# Binder contacts on the sheet and lysine-rich edges of a NUMOD4 domain protein

The binder covers a β-sheet surface whose middle is greasy and aromatic and whose edges are rich in lysine and arginine. The target is NUMOD4 domain-containing protein, and the binder is a 75-residue minibinder. Every structure and binding effect described here was computed from models; none was measured in a laboratory.

Target sequence: MEVEEELPEWEAVEEPYKYGEYTLYTKEVTLRGGRKQRIYFFSKKKQENAKPCPLPSGYEVLVNEKTGLPFLKKK

Starting binder sequence: EEEFDFSQNPPVQIDGEPDNFTVTAADHDIDIEAEEEDGGIRYYIKLTDDKVIYYFDFYFKDGKLILQSYRRVPQ

A model of the two together, with the target as the first chain:
């Protein structure tokens, strides 16, 4: 049974999604009224205020051909 | 549609829907905060590298992400 406290085991269970040198990160922010908004980042630089994460269900990765940057798109 | 020209600097991909928001920036620390405003979501984005800090203020409502303000601060 896995622990929800985000201990080191999370890193051993699921691999963070990567696109070339980019790593996918996630963070939740709490809006006024208690509603939550989940935010995803791609970056080559380590993001200390977010957690590496696998690709979320229901999303696909697309690449902007002009810039070469990956981004998420909901299926 | 890309009304803001991100090809100049920094190369940034920003995309979002009400239940998720994606930022891609290769070489920056990425800080995002959000709050609800008038039925939409306002996103405050700060991109930082060792030379410049970029501040973006976006408003997302009715499926549209609109740049409200932009500021570049040399370091």
């Amino acid at each position: 049974m896995e622990v929800e406290e985000e201990l080191p085991e999370w890193e051993a269970v699921e691999e963070p999604y990567k696109y070339g040198e980019y790593t996918l990160y996630t963070k939740e922010v709490t809006l006024r009224g208690g509603r939550k908004q989940r935010i995803y980042f791609f970056s080559k630089k380590k993001q200390e205020n977010a957690k590496p994460c696998p690709l979320p269900s229901g999303y696909e990765v697309l690449v902007n051909e002009k810039t070469g940057l990956p981004f998420l798109k909901k299926k | 549609e890309e009304e803001f020209d991100f090809s100049q600097n920094p190369p940034v991909q920003i995309d979002g829907e009400p239940d998720n928001f994606t930022v891609t920036a290769a070489d920056h620390d990425i800080d995002i905060e959000a709050e609800e405003e008038d039925g939409g979501i306002r996103y405050y984005i700060k991109l930082t590298d060792d030379k410049v800090i970029y501040y973006f203020d976006f408003y997302f409502k009715d499926g549209k992400l609109i740049l409200q303000s932009y500021r570049r601060v040399p370091q």

## The starting interface

The binder's strand 3 lay along a target strand, and its Phe21, Val23 and Ala25 shared backbone hydrogen bonds with the target's Tyr40 and Phe42. Next to it, strand 4 set Ile30 and Ile32 against the target's Ile39 and Phe41. Acidic binder residues faced the basic edges: Asp19 met Lys74, Asp29 met Lys45 and Glu36 met Arg35. This design was the first reference. Each round tested one or two swaps on the current reference, which changed only when a variant was predicted to bind better.

## Strand 4 on Phe41, and the ends of strand 3

Round 1 combined Ile30→Ser with Ile32→Glu. Ile30 packed on the target's Phe41 and Gln47, and its backbone hydrogen-bonded to Gln47. Ile32 packed on Ile39 and Phe41, with a backbone hydrogen bond to Lys27. The pair was predicted to impair binding severely, so the reference stayed. The variant could not be placed reliably on the target, leaving no new contacts to read. A likely reason is that a small polar group and a negative charge replaced two greasy side chains on a greasy patch.

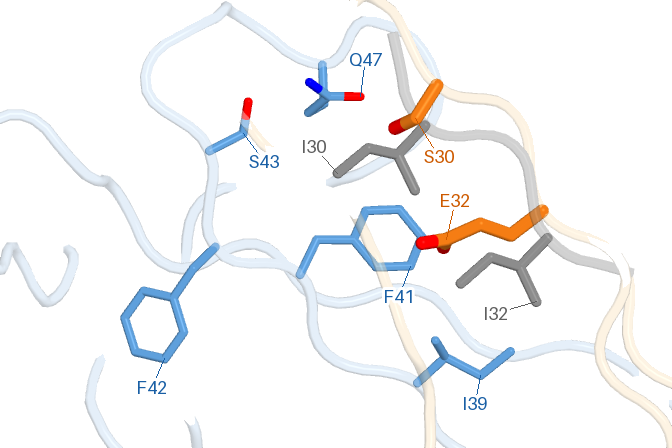
Binder swaps Ile30→Ser and Ile32→Glu, laid onto the earlier pose near target residues Ile39, Phe41 and Gln47, with old side chains gray, new ones orange and the target blue. These views use one predicted model apiece and draw its polar contacts as dashes; the discussion ignores those that don't recur across predictions.

Round 2 paired Asn20→Thr with His28→Phe. Asn20 packed on the target's Tyr40 and Tyr59, while His28 offered only a backbone hydrogen bond to Gln47. The variant ranked higher and became the reference. Thr20 kept both tyrosine contacts, and its side chain gained a hydrogen bond to the backbone of Arg38. Phe28 kept the bond to Gln47 and added no listed contact. The new threonine bond may have helped, but the two swaps were not separated.

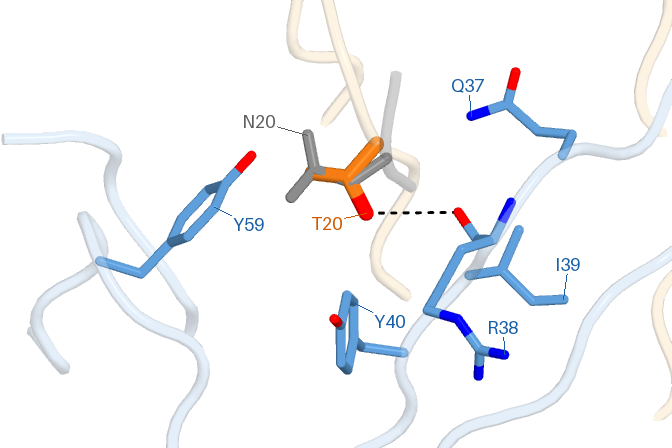
Binder swap Asn20→Thr beside target residues Arg38, Tyr40 and Tyr59.

Round 3 joined Asp15→His and Ile32→Val. Asp15 packed on the target's Phe71; Ile32 held the contacts described in round 1. Predicted affinity increased by a large margin, and both swaps were carried forward. His15 stayed on Phe71 and its side chain hydrogen-bonded to the backbone of Leu72, while Val32 kept all of its predecessor's contacts. Nearby, Glu17 gained a side-chain bond to the backbone of Lys74, and Thr22 now packed on Phe42. An aromatic ring probably suits Phe71 better than a negative charge does, though the share owed to Val32 is unknown.

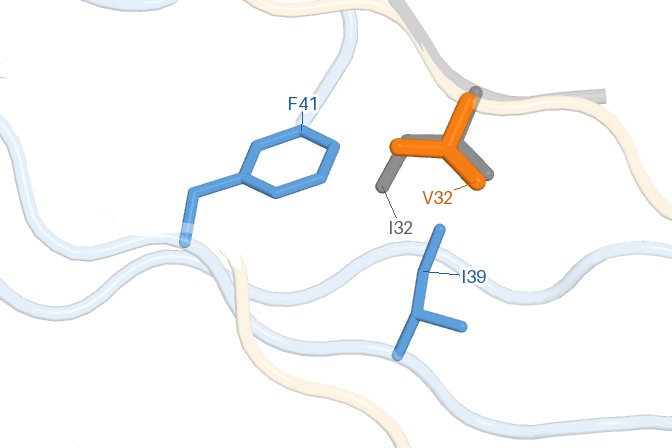
Binder swap Ile32→Val beside target residues Ile39 and Phe41.

## The loops flanking strand 3, and Arg35

Round 4 tried Pro18→Asp with Ala26→Leu. Pro18 only grazed the target's Gln37. Ala26 packed on Tyr22 and Lys44, and its backbone hydrogen-bonded to Ser43, Lys44 and Lys45. This variant was inferior by the score, and the reference was kept. Asp18 had no lasting contact with the target, whereas Leu26 preserved every contact of the alanine. The binder's Asp27 even gained a salt bridge with Lys44. These contacts do not explain the loss.

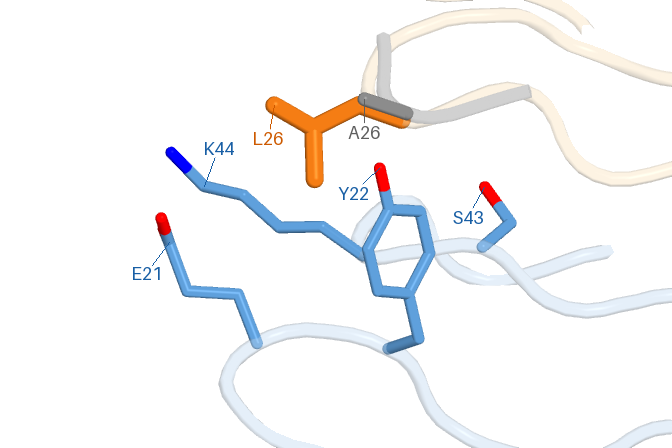
Binder swap Ala26→Leu beside target residues Tyr22, Ser43 and Lys44.

Round 5 changed two acids, Asp19→Thr and Glu36→Ser. Asp19 hydrogen-bonded to the target's Gln37 through its backbone, and also to Tyr59, and formed a salt bridge with Lys74. Glu36 packed on Leu31 and Arg35 and paired its charge with Arg35. Together the swaps were expected to hurt binding, and the reference did not change. Thr19 kept both hydrogen bonds but not the salt bridge; Ser36 kept only a hydrogen bond to Arg35. Losing two negative charges opposite basic residues is the probable cause.

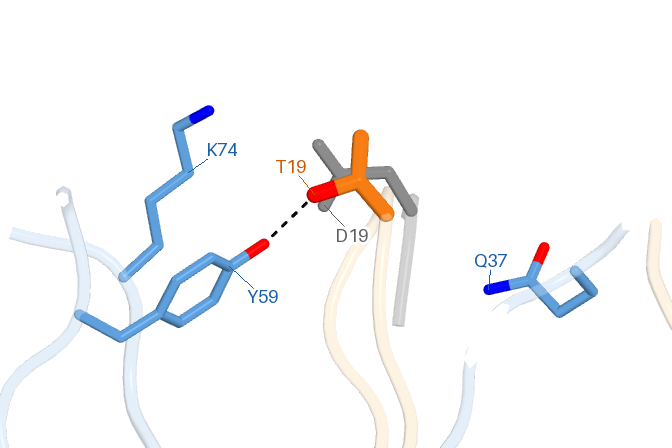
Binder swap Asp19→Thr beside target residues Gln37, Tyr59 and Lys74.

## Strand 3 pairing, Arg35 and the Lys44 turn

Round 6 placed Ala25→Asp alongside Glu36→Phe. Ala25 made backbone hydrogen bonds to the target's Phe42 and Ser43, and Glu36 was as in round 5. The variant ranked far lower and was dropped. Asp25 lost those backbone bonds and merely brushed Tyr22 and Lys44. Phe36 still packed on Leu31 and Arg35, but without a charge to offer the arginine. Farther off, the binder's Glu17 lost its salt bridge with Lys73. Broken strand pairing and a missing charge both plausibly contributed, in unknown proportions.

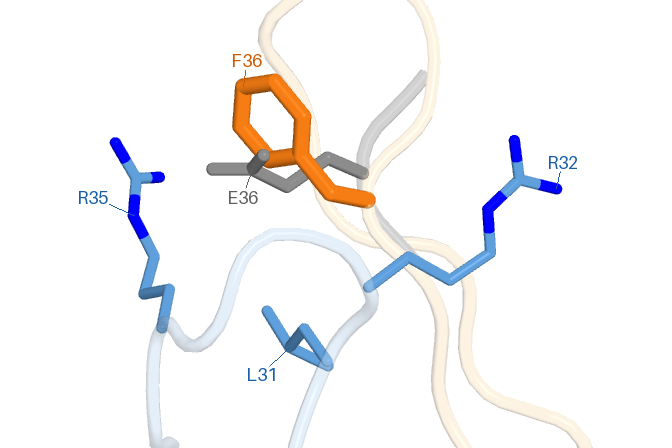
Binder swap Glu36→Phe beside target residues Leu31 and Arg35.

Round 7 made a single swap, Glu36→Asp, at the residue that packed on the target's Leu31 and Arg35 and bridged to Arg35. Predicted affinity was essentially unchanged, so the reference stayed in place. Asp36 kept the salt bridge and the Leu31 contact, giving up only its packing on Arg35. Keeping the negative charge probably mattered more here than the acid's length.

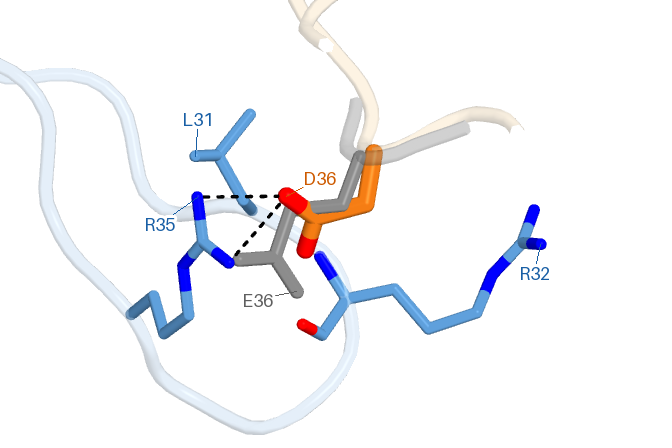
Binder swap Glu36→Asp beside target residues Leu31 and Arg35.

Round 8 combined Ala26→Pro with Ile30→Tyr. Ala26 lay on the target's Tyr22 and Lys44 with its backbone bonds along the turn; Ile30 packed on Phe41 and Gln47. Binding was predicted to be much weaker, and neither swap was kept. Pro26 retained all the alanine's contacts. Tyr30 packed on Ile39 and Phe41 and kept the backbone bond to Gln47, but the neighboring Val32 lost its packing on Phe41. The bulkier tyrosine may have crowded that valine, although the pairing leaves this open.

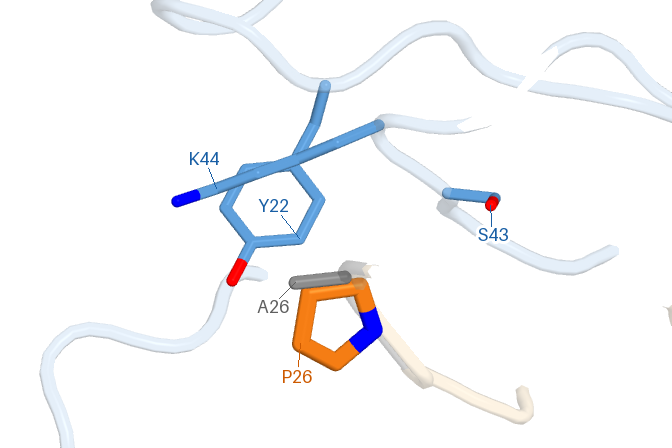
Binder swap Ala26→Pro beside target residues Tyr22, Ser43 and Lys44.

Round 9 tested Ala26→Ile alone, at the same spot against the target's Tyr22 and Lys44. By the score it was far inferior, and the alanine stayed. Ile26 reached one more greasy residue, Leu69, yet lost the backbone bond to Lys45, and the binder's Glu17 lost its salt bridge with Lys73. With no second swap to blame, the larger side chain itself appears to be the problem, perhaps because it disturbs the tight contacts of the turn.

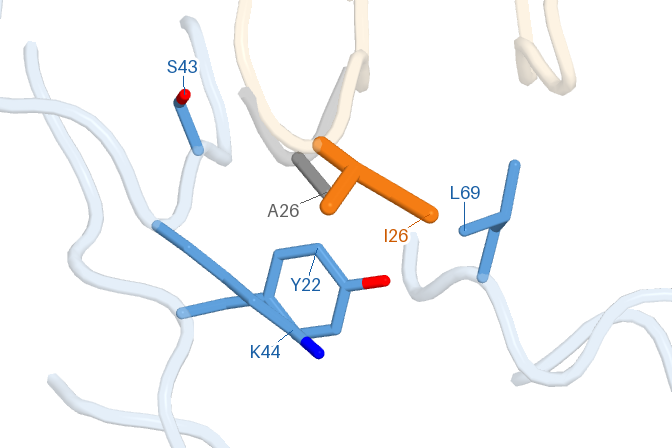
Binder swap Ala26→Ile beside target residues Tyr22, Lys44 and Leu69.

## The Lys73 edge and the Ile39 patch

Round 10 brought Glu17→Ser together with Val32→Ile. Glu17 packed on the target's Lys73, formed a salt bridge with it, and hydrogen-bonded to the backbone of Lys74. Val32 packed on Ile39 and Phe41. The variant was predicted to bind less well, and the reference held. Ser17 had no lasting contact with the target, while Ile32 matched the valine contact for contact. The binder's Thr20 and Thr22 also lost packing on the target's aromatic residues. The missing charge beside Lys73 is the clearest candidate cause.

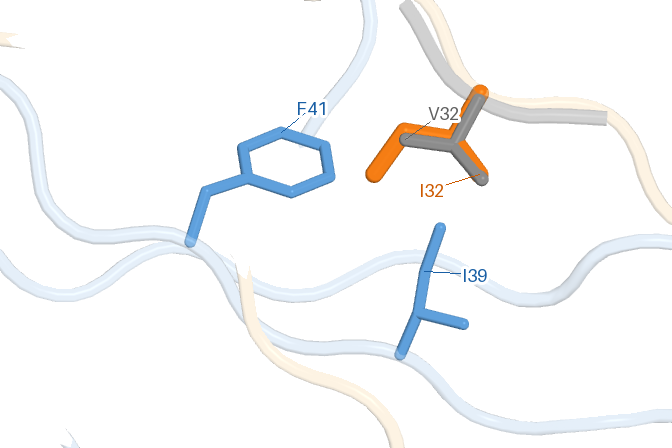
Binder swap Val32→Ile beside target residues Ile39 and Phe41.

Round 11 was Phe21→Leu alone. Phe21 packed on the target's Ile39 and paired with the backbone of Tyr40. The swap was predicted to improve binding, and Leu21 entered the reference. It made the same direct contacts as the phenylalanine. Elsewhere, the binder's Thr22 gained a side-chain bond to the backbone of Leu72, and Tyr43 gained one to Gln37. A smaller greasy side chain may fit better against Ile39 and let its neighbors settle.

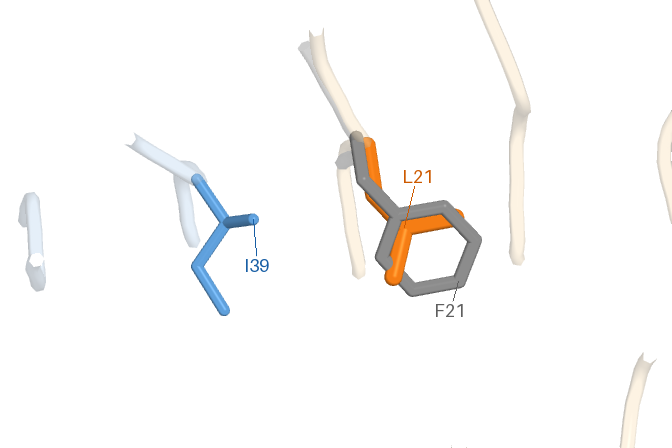
Binder swap Phe21→Leu beside target residue Ile39.

## Ile30 on Phe41, and strand 3 beside the turn

Round 12 paired Glu3→Gln with Ile30→Leu. Glu3 only skimmed the target's Asn64 and Phe71; Ile30 still packed on Phe41 and Gln47. The result ranked far lower, and the reference remained. Gln3 touched Asn64 just as lightly. Leu30 kept Phe41 and the backbone bond to Gln47 but no longer packed on Gln47. The binder's Glu17 also lost its contacts with Lys73 and Lys74. These losses fit the direction of the result, but hardly its size.

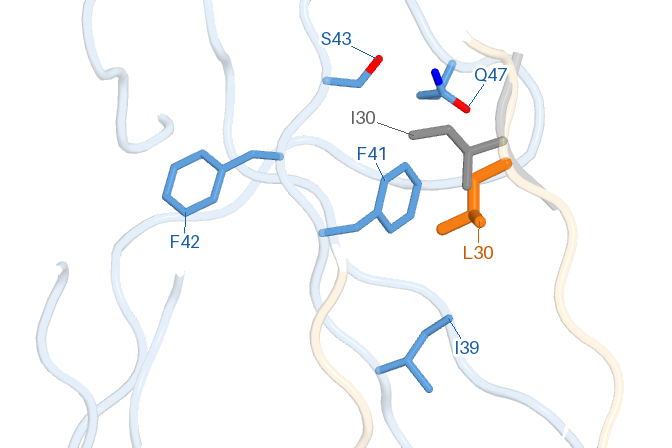
Binder swap Ile30→Leu beside target residues Phe41 and Gln47.

Round 13 joined Leu21→Tyr and Ala26→Val. Leu21 sat on the target's Ile39, and Ala26 on Tyr22 and Lys44. Predicted affinity fell sharply, so both original residues were kept. No dependable placement on the target emerged, and no contacts can be described. A bulkier, more polar side chain against Ile39 may be unwelcome, and position 26 had already responded badly to isoleucine, but this round cannot divide the blame.

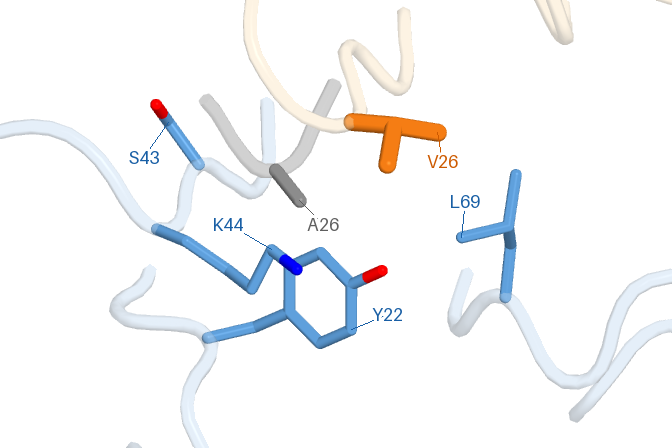
Binder swap Ala26→Val beside target residues Tyr22, Lys44 and Leu69.

## The turn, the middle of strand 3 and the far half of strand 4

Round 14 combined Ala26→Pro with Glu36→Asp. Ala26 held the target's Tyr22 and the turn from Ser43 to Lys45, and Glu36 packed on Leu31 and bridged to Arg35. The variant scored level with the reference, which was not replaced. Both new residues kept the contacts of the old. Since proline was tolerated here, Tyr30 becomes the likelier source of the loss in round 8.

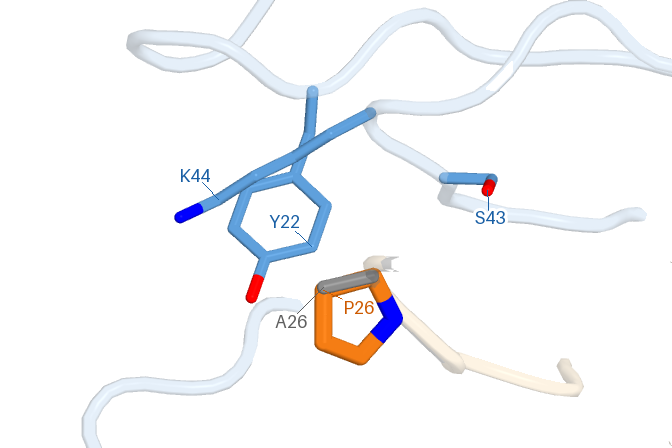
Binder swap Ala26→Pro beside target residues Tyr22, Ser43 and Lys44.

Round 15 tested Thr22→Phe and Asp27→Thr. Thr22 packed on the target's Phe42 and Phe71, and its side chain hydrogen-bonded to the backbone of Leu72. Asp27 lightly touched Lys44 and Lys45. Together they were expected to weaken binding, and the reference stood. Phe22 packed instead on Tyr40, Tyr59 and Leu72, without the hydrogen bond, and Thr27 only grazed Lys45. The binder's Asp19 also lost its salt bridge with Lys74. The large ring probably displaced good contacts as it made new ones.

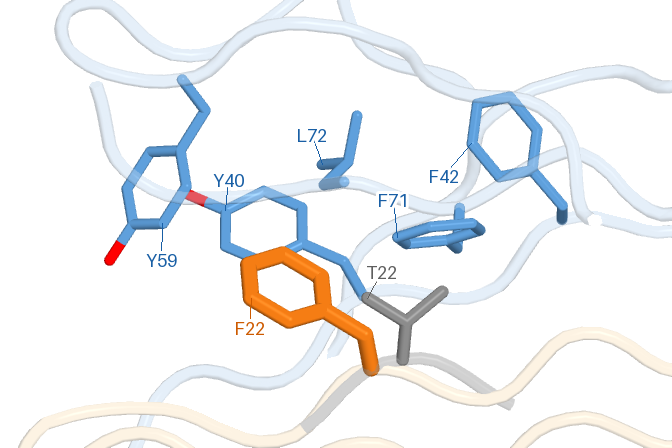
Binder swap Thr22→Phe beside target residues Tyr40, Phe42, Phe71 and Leu72.

Round 16 made one swap, Ala34→Tyr. Ala34 brushed the target's Val29, Thr30 and Leu31. The tyrosine was inferior by the score, and alanine was retained. Tyr34 packed on Ile39, but the binder's Thr20 lost its bond to the backbone of Arg38, and Glu36 lost its packing on Leu31. The added bulk seems to have cost more at neighboring positions than it earned at its own.

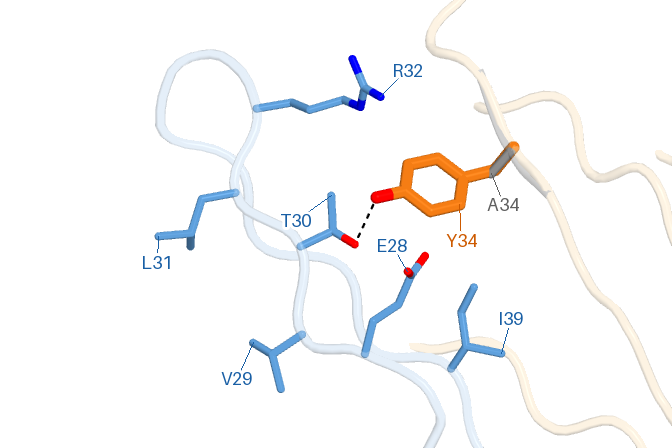
Binder swap Ala34→Tyr beside target residues Val29, Leu31 and Ile39.

## Val23 in strand 3, and the Lys73–Lys74 edge

Round 17 placed Glu3→Gln beside Val23→Glu. Glu3 grazed the target's Asn64 and Phe71, and Val23 paired with the backbones of Tyr40 and Phe42. Binding was predicted to suffer badly, and the reference was unchanged. Gln3 gained a hydrogen bond to Asn64, and Glu23 preserved the strand pairing, though the binder's Val32 lost its backbone bond to Lys27. The contacts do not account for so large a drop; a charge in place of a greasy side chain is one possible cause.

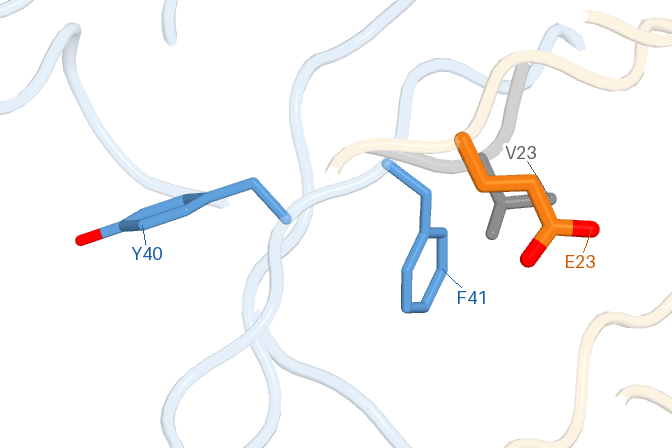
Binder swap Val23→Glu beside target residues Tyr40 and Phe41.

Round 18 replaced two acids, Glu17→Arg and Asp19→Ser. Glu17 packed on the target's Lys73 and bonded to the backbone of Lys74; Asp19 bonded to Gln37 and Tyr59 and bridged to Lys74. The variant ranked far lower and was set aside. Arg17 scarcely met Lys74, and Ser19 had only faint contact with Gln37 and Arg38. Putting a positive charge near two lysines while removing two negative ones likely caused repulsion.

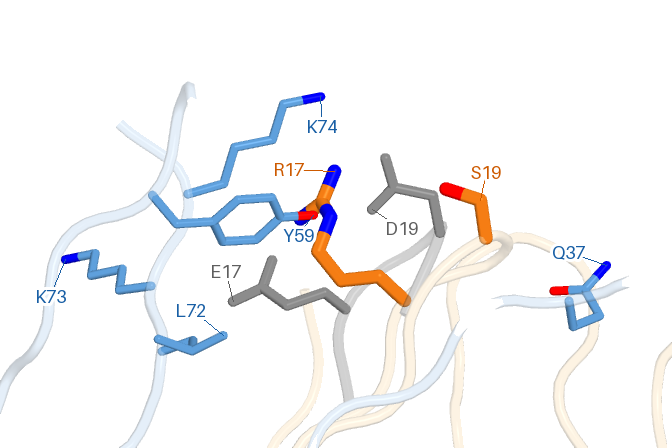
Binder swaps Glu17→Arg and Asp19→Ser beside target residues Gln37, Tyr59, Lys73 and Lys74.

Round 19 joined His15→Asp and Thr22→Ser. His15 packed on the target's Phe71, and Thr22 on Phe42 and Phe71, with its bond to the backbone of Leu72. Predicted affinity decreased, and the reference was kept. Asp15 still touched Phe71. Ser22 kept the hydrogen bond but lost its packing on both phenylalanines, plausibly because it lacks threonine's methyl group.

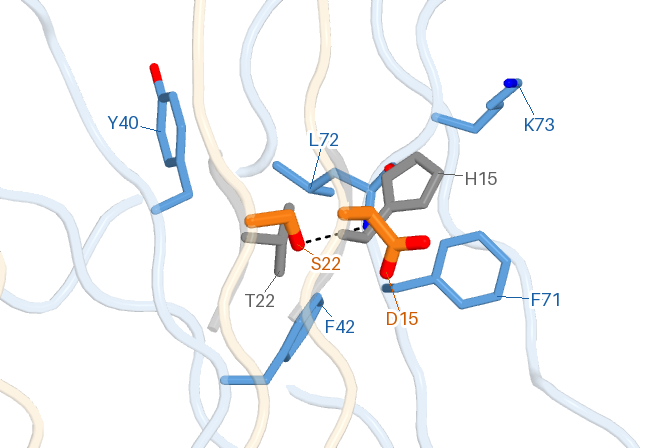
Binder swaps His15→Asp and Thr22→Ser beside target residues Phe42, Phe71 and Leu72.

## The resulting design

The best design overall was the reference set in round 11. It carried Asp15→His, Asn20→Thr, Phe21→Leu, His28→Phe and Ile32→Val, and was predicted to bind far better than the starting design.

Final binder sequence: EEEFDFSQNPPVQIHGEPDTLTVTAADFDIDVEAEEEDGGIRYYIKLTDDKVIYYFDFYFKDGKLILQSYRRVPQ

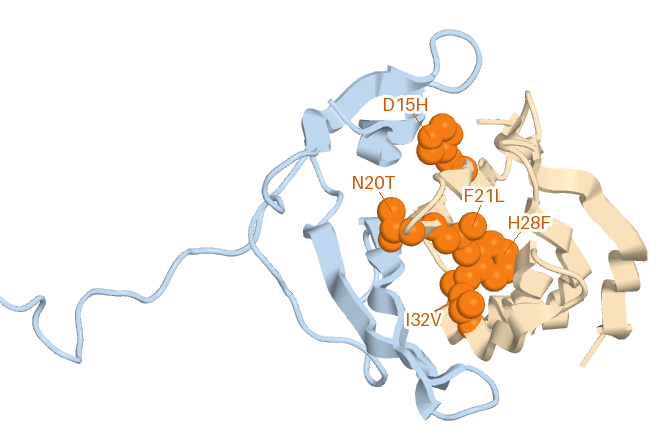
The whole final complex, with the target pale blue, the binder pale orange and the side chains that differ from the start shown as orange spheres.

## What this target wants from a binder

The predictions favor compact, greasy side chains over the target's Ile39 and Phe41. Leucine outranked phenylalanine at binder position 21 in a clean test. Isoleucine at 30 and valine at 32 belong to the best design, though their alternatives were always tested with a second swap.

Along strand 3, the predictions favor threonine at 20 and 22, where it combines packing with a side-chain bond to the target's backbone. At 22, both a larger and a smaller residue ranked lower, each with a partner. Ala25 and Val23 support the strand pairing, and acids there accompanied large predicted losses. Histidine at 15 looks suited to Phe71, again without a test on its own.

The basic edges call for negative charge: Glu17 near Lys73, Asp19 near Lys74, and either acid at 36 near Arg35. Losing these charges went with weaker predicted binding each time, always in paired swaps.

What to avoid is bulk where space seems short. Isoleucine at 26 and tyrosine at 34 each ranked lower alone, while proline at 26 was tolerated alongside Asp36. New contacts did not guarantee a gain: several variants touched more of the target at one point and were still predicted to bind less well.